Researcher: The target is peptide deformylase from Chryseobacterium: MLSFSAEINPTDPNTAVLVKRMKESLLSTDGGVGIAAPQVGINRRIIWVQRFDKEGTPLEYFINPVIVWRSDLQNLGPEGDLSIPDFRDQFYRSKVIQLEYVDLKGQKYSEIVEGFTAVIFQHEIDHLFGILISDKKEKEKNDSYKKVEAYQKSDLNRR

The starting minibinder is: QSVMEIIFEKFLKRYESKSKEIRDKFLNEFRELFGDFKDDEELFEMMQNNEEVFNFIFGFLLSQ

A model of the two together, with the target as the first chain:
């Protein structure tokens, strides 16, 4: 059974504690490039992503992130998850996304992300909805959640 | 240090953290798909010059 992560109040003091704990967990992993809160047992919509598209490749956090638009899916070839025995699974990702999110001060952002950084965002956001990289059916569920999240973001932008 | 160097270093760290069984499986699957390589320098060159190699390595790095 897949579980949904809930949105979180960005300015709640506990939110900052969770964001910090997630960064510590990411930094303790070998080769980590991102993390989503469910991976550490927190069912909230918080991620960290290494920004390979920015100078210095900084780690940044994103609260209540939503993909409000994405380019057509591209087949990126056999996935690196070698638990799959016959290489029939391919992973599909958009190479360009429009991302909206909030910071710990409640400030809202919208930006275009491209390339393998966009792939990291899609990977981490999939974890918020319990979608596995190798599950082709989960790609369709992810698209459904994107539409719901886009509506919520539009409502926030009216403010 | 280039973005590709950083990604490759993270891949090596992730790869080395895995069991021998997983490391051997990665190498066997890689060789079946893309052929042999002699050392890390050649693998890095392949990653830089072949998008499918990059995607396979990057996919391994994303999986946990």
């Amino acid at each position: 059974m897949l579980s949904f992560s809930a949105e979180i109040n960005p300015t709640d003091p506990n939110t900052a504690v969770l964001v910090k704990r997630m960064k510590e967990s990411l930094l303790s992993t070998d080769g980590g490039v991102g993390i989503a809160a469910p991976q550490v047992g927190i069912n909230r919509r918080i991620i960290w992503v290494q920004r390979f598209d920015k100078e210095g490749t900084p780690l940044e956090y994103f609260i209540n992130p939503v993909i409000v638009w994405r380019s057509d899916l591209q087949n990126l070839g056999p996935e690196g998850d070698l638990s799959i025995p016959d290489f029939r699974d391919q992973f599909y990702r958009s190479k360009v996304i429009q991302l909206e999110y909030v910071d710990l001060k409640g400030q809202k952002y919208s930006e275009i992300v491209e390339g393998f950084t966009a792939v990291i965002f899609q990977h981490e956001i999939d974890h918020l909805f319990g979608i596995l990289i190798s599950d082709k059916k989960e790609k369709e569920k992810n698209d459904s959640y994107k539409k719901v999240e886009a509506y919520q973001k539009s409502d926030l932008n009216r403010r | 240090q280039s973005v590709m160097e950083i990604i490759f270093e993270k891949f090596l760290k992730r790869y080395e953290s895995k069991s021998k069984e997983i490391r051997d499986k990665f190498l066997n699957e890689f060789r079946e798909l893309f052929g042999d390589f002699k050392d890390d320098e050649e693998l890095f060159e392949m990653m830089q010059n072949n998008e499918e190699v990059f995607n396979f390595i990057f996919g391994f790095l994303l999986s946990q």

All structures and binding changes here are computed predictions, not measurements.

Is my colleague right that the binder's Ile6→Trp/Ser63→Phe variant binds more poorly than the starting template?

Modeller: Yes, predicted binding falls sharply. In helix 1, Trp6 keeps isoleucine's contact with target Phe52 and reaches Gln50, but binder Lys10 loses both, perhaps through crowding. In helix 4, position 63 trades target Asp81 for Gly80, Pro85 and Phe87.

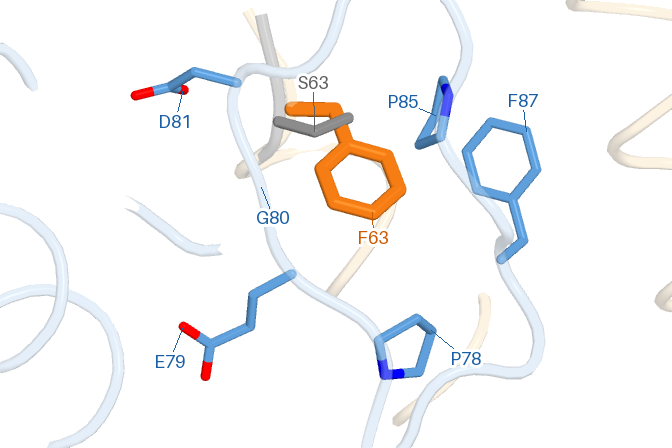
Ser63→Phe near target Gly80, Pro85 and Phe87, with the old side chain gray, the new orange and the target blue. Here and below, any dashes link polar atoms that lie close in one sampled model; a bond that most other predictions lack is treated as absent in the text.

Researcher: Would Glu29→Asp/Phe56→Tyr/Leu61→Thr be worth keeping?

Modeller: No, predicted binding declines, and the binder shifts. In helix 2, the shorter Asp29 leaves target Leu82 and Phe87 for Arg88. Tyr56 keeps target Pro78 but loses Gly80, while Thr61 replaces leucine's packing on target Gly31 and Val33 with a backbone hydrogen bond. Lost nonpolar contact may be the cost.

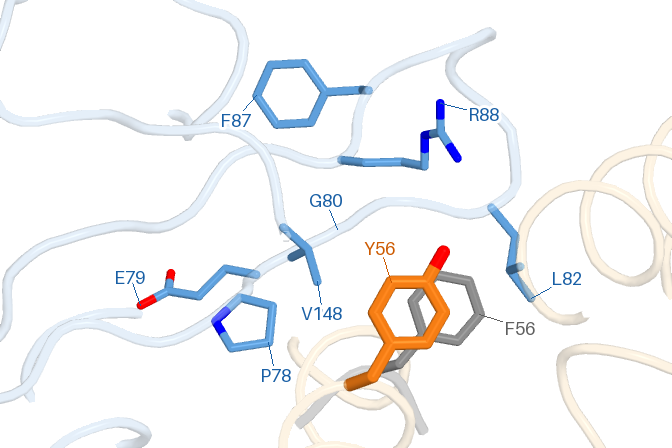
Phe56→Tyr near target Pro78 and Gly80.

Researcher: Does Ile7→Gly/Glu32→Phe/Phe58→Gln weaken or strengthen the grip?

Modeller: It greatly weakens the predicted grip, leaving no reliable placement. Ile7 lay against target Phe52 and Phe116, and Phe58 against Phe116, Val119 and Ile120, while Glu32 only grazed the target. Stripping two hydrophobic side chains together is a plausible cause.

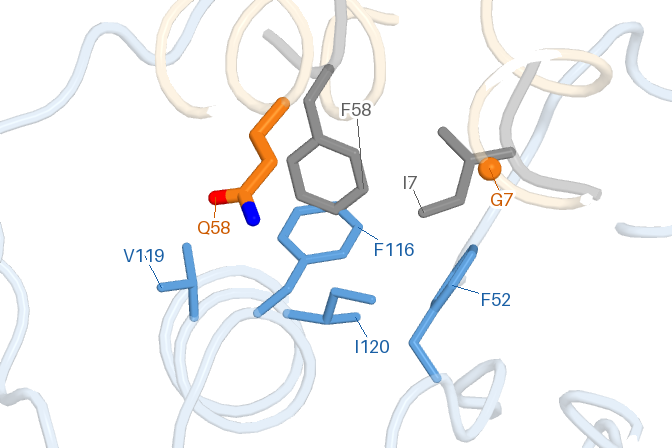
Phe58→Gln and Ile7→Gly with target Phe52, Phe116, Val119 and Ile120.

Researcher: Does Glu29→Gln/Asn55→Gln/Phe56→Asp make it bind better?

Modeller: No, it is predicted to bind worse. The binder moves, with Gln29 hydrogen-bonding to target Arg88 and Asp56 forming a salt bridge there. That apparently cannot repay losing the ring against target Pro78 and Asn55's hydrogen bond to the target's Leu76 backbone.

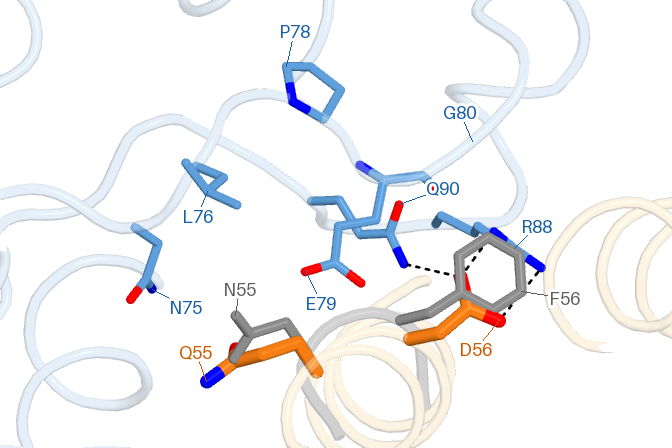
Phe56→Asp and Asn55→Gln near target Leu76, Pro78 and Arg88.

Researcher: Is Ser17→Gly/Asn55→Tyr/Gly59→Asp likely to strengthen binding?

Modeller: No, the prediction is about neutral, so the template stays. Position 17 loosens from target Asp30. Tyr55 gives up the hydrogen bond but lies against target Leu76 and Phe116, and Asp59 reaches target Gln90 and Phe91, which glycine could not. Gains and losses may cancel.

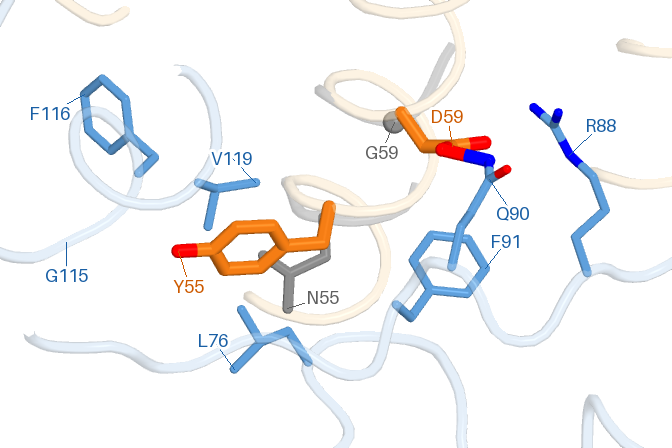
Asn55→Tyr and Gly59→Asp near target Leu76, Gln90, Phe91 and Phe116.

Researcher: My colleague thinks Lys10→Arg/Arg14→Asn/Gly59→Asp binds more poorly than the template. Do you agree?

Modeller: Yes, far more poorly in the prediction. Arg10 retains lysine's hydrogen bonds to target Gly32 and Gln50 but loses Val33 and Phe52, suggesting that lysine's hydrocarbon stem matters. Asn14 still bonds to target Asp30 but leaves Gly31, and Asp59 now makes only glancing contact.

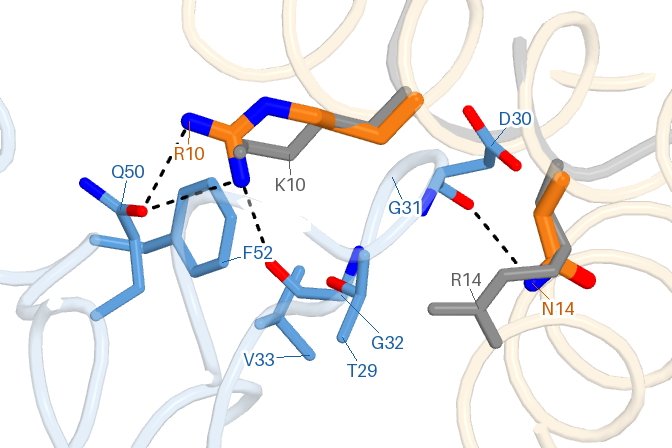
Lys10→Arg and Arg14→Asn near target Asp30, Val33, Gln50 and Phe52.

Researcher: Should we adopt Lys25→Phe/Glu32→Val/Phe54→Leu?

Modeller: No, expected binding drops. Phe25 meets target Ile84 and Phe87 but sacrifices lysine's packing and hydrogen bond at Leu82. Val32 makes no lasting contact. Leu54 still touches target Phe116, though it cannot offer ring-to-ring packing.

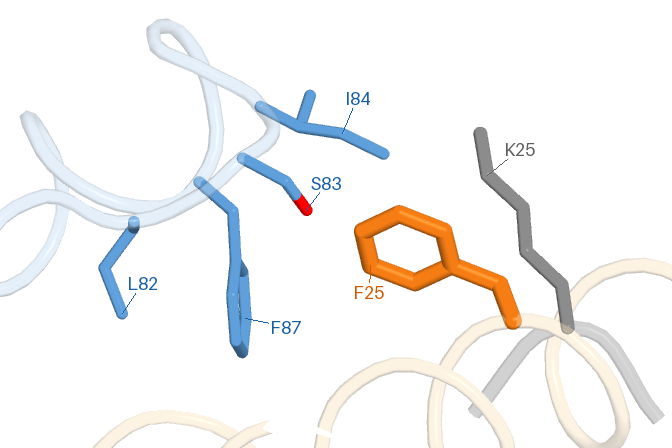
Lys25→Phe near target Leu82, Ile84 and Phe87.

Researcher: Which way does Lys25→Glu/Leu62→Lys/Gln64→Leu move the grip?

Modeller: The modelled grip is far weaker, with no trustworthy pose. Leu62 nestled against target Ile120 and His123, where burying a charge would probably be costly. Position 25 also reverses its charge, and Leu64 cannot make glutamine's side-chain hydrogen bonds near target Gln39, so blame is uncertain.

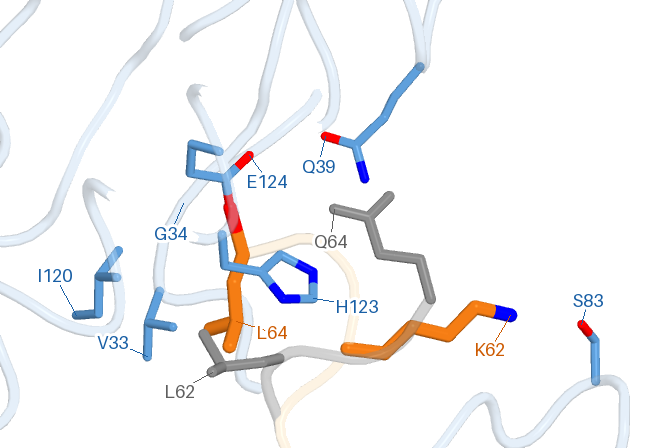
Leu62→Lys and Gln64→Leu near target Gln39, Ile120 and His123.

Researcher: Does binding go up with Glu29→Leu/Leu33→Arg/Leu62→Phe?

Modeller: No, predicted binding stays about level, and the template stands. Phe62 adds target Val33, Glu79 and Val119 but loses the backbone hydrogen bond to His123. Leu29 keeps target Leu82, while Arg33 abandons target Pro78. Position 62 seems to tolerate a larger hydrophobic group.

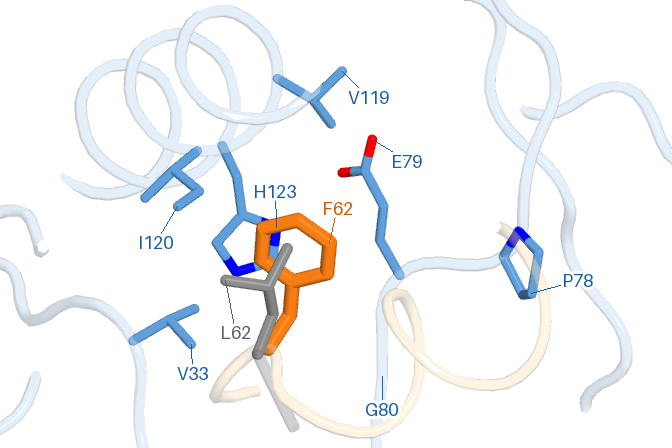
Leu62→Phe among target Val33, Val119, Ile120 and His123.

Researcher: Is Glu32→Gln/Phe58→Ala/Gly59→Val likely to help?

Modeller: Yes, predicted binding improves, making this the new template. Where glycine skimmed target Gly80, Val59 sits against Phe87, Gln90 and Phe91, a largely aromatic patch suited to a nonpolar side chain. Ala58 keeps only target Phe116, so the ring at 58 is dispensable here. Gln32 has no persistent contact. Helix 4 may seat better with its bulk moved along, though no mutation is isolated.

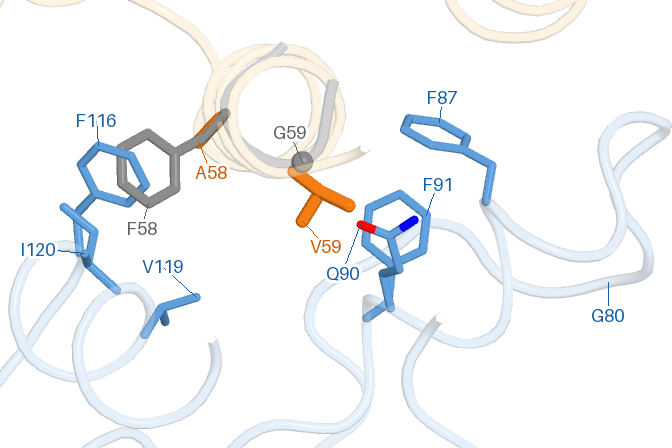
Gly59→Val and Phe58→Ala near target Phe87, Gln90, Phe91 and Phe116.

Researcher: Does Lys25→Gln/Phe54→Leu bind more poorly than this template, as my colleague suspects?

Modeller: Yes, by a large predicted margin. Lys25 rested on target Ile84, which Gln25 only brushes. Leu54 loses target Phe116, and binder Asn55 stops packing against target Leu76. With position 58 trimmed, the ring at 54 may matter more.

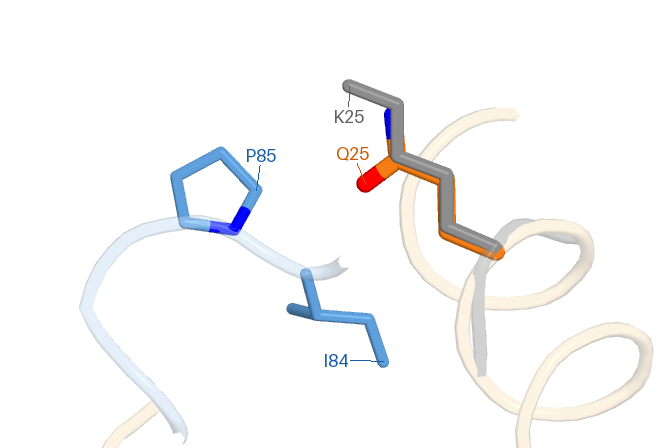
Lys25→Gln beside target Ile84 and Pro85.

Researcher: Would Val59→Ile/Leu62→Ile be worth keeping?

Modeller: Yes, computed binding improves, and both enter the template. Ile59 covers the same target patch with one more carbon. Ile62 keeps target Phe116, Ile120 and the His123 hydrogen bond, and adds Val119. Binder Phe56 and Phe60 also gain target Leu82 and Ile84 respectively, suggesting a snugger helix 4.

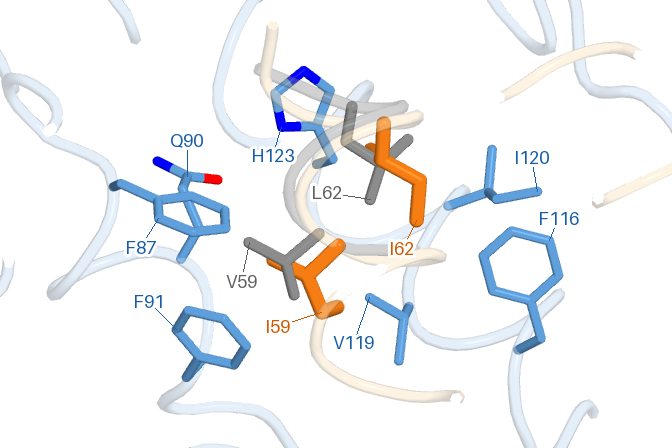
Leu62→Ile and Val59→Ile near target Phe87, Phe91, Val119 and His123.

Researcher: Does Ile59→Gly/Phe60→Leu loosen or tighten the hold?

Modeller: It loosens the predicted hold greatly, and the binder repositions. Gly59 forfeits target Phe87, Gln90 and Phe91 for a backbone hydrogen bond to Gly80. Leu60 keeps target Phe87 but exchanges Ile84 for Pro78 and Leu82. This fits position 59 acting as an anchor.

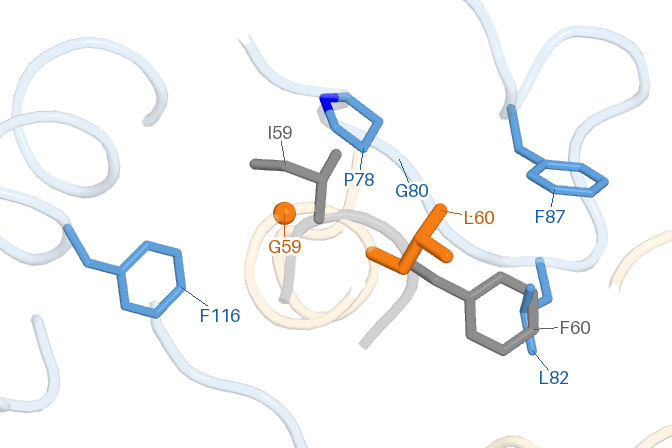
Ile59→Gly and Phe60→Leu near target Gly80 and Phe87, with the old binder overlaid on the new pose.

Researcher: Does Ala58→Phe/Ile62→Leu/Gln64→Leu bind better?

Modeller: No, it is modelled to bind much worse. Phe58 regains target Val119 and Ile120, while Leu62 loses target Phe116 and Leu64 loses glutamine's faint contacts. Binder residues 25, 26 and 56 slip from the target's Leu82–Ile84 loop. Bulk at both 58 and 59 may prevent close seating.

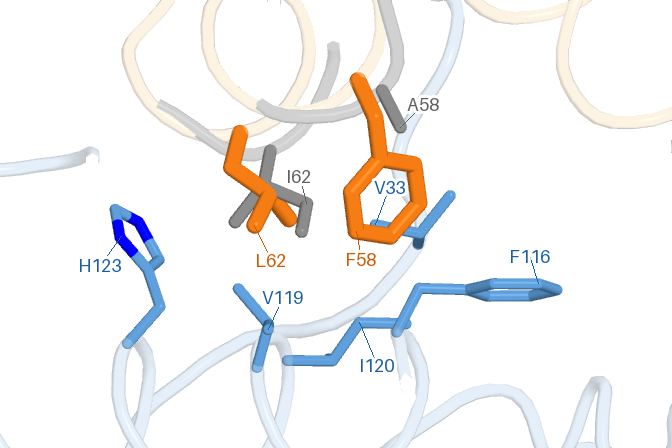
Ile62→Leu and Ala58→Phe near target Phe116, Val119 and Ile120.

Researcher: Is Leu33→Val/Phe56→Lys/Ile59→Arg likely to strengthen binding?

Modeller: No, predicted binding is far weaker, and the pose changes. Val33 loses target Pro78, the only contact Lys56 keeps from phenylalanine's Pro78, Leu82, Phe87 and Phe91. Arg59 leaves isoleucine's packing for a salt bridge with target Glu79. Charges seem poor substitutes on this nonpolar surface.

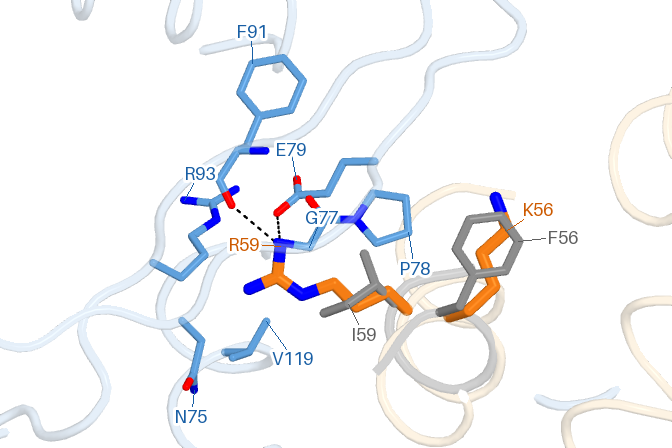
Ile59→Arg and Phe56→Lys near target Pro78, Glu79 and Phe91.

Researcher: My colleague expects Glu29→Tyr/Phe56→Tyr to bind more poorly than the template. Is that so?

Modeller: Yes, the prediction agrees. Tyr29 moves to target Pro78 and Arg88, surrendering glutamate's hydrogen bonds to Ser83. Tyr56 merely grazes target Pro78; its hydroxyl may not suit the hydrophobic site phenylalanine filled.

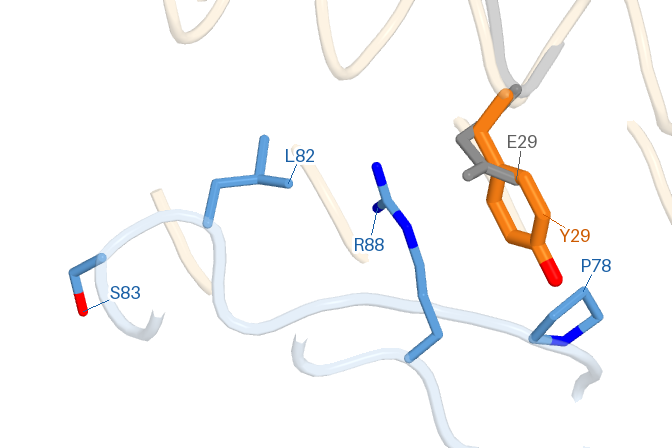
Glu29→Tyr near target Pro78, Ser83 and Arg88.

Researcher: Which design is best overall, and what does this target want?

Modeller: The template carrying Glu32→Gln/Phe58→Ala/Gly59→Ile/Leu62→Ile, which has a confidently modelled interface and is predicted to bind far better than the start: QSVMEIIFEKFLKRYESKSKEIRDKFLNEFRQLFGDFKDDEELFEMMQNNEEVFNFIAIFLISQ

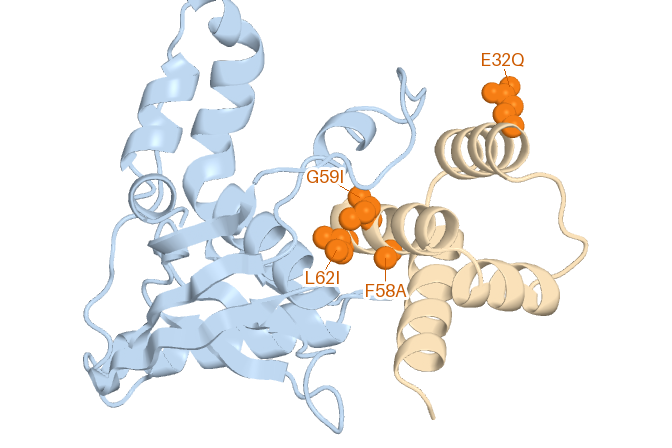
The final complex, with the target pale blue, the binder pale orange and side chains that differ from the start as orange spheres.

The predictions favor a well-fitted hydrophobic face on binder helix 4: isoleucine at 59 against target Phe87 and Phe91, isoleucine at 62 against Val119, Ile120 and His123, and a small residue at 58. They favor keeping Phe54 on target Phe116, Phe56 and Phe60 around target Phe87, and Leu61 on target Val33.

In helix 1, they favor Ile6 and Ile7 against target Phe52, with Lys10 both packing and hydrogen-bonding. In helix 2, they favor Lys25 and Glu29 along the target's Leu82–Ile84 loop.

They disfavor polar replacements at 56, lysine at 62, stripping or charging Ile59, and restoring bulk at 58 beside it, even when new salt bridges or extra contacts appear. Because every round combines mutations, these single-position preferences remain inferences.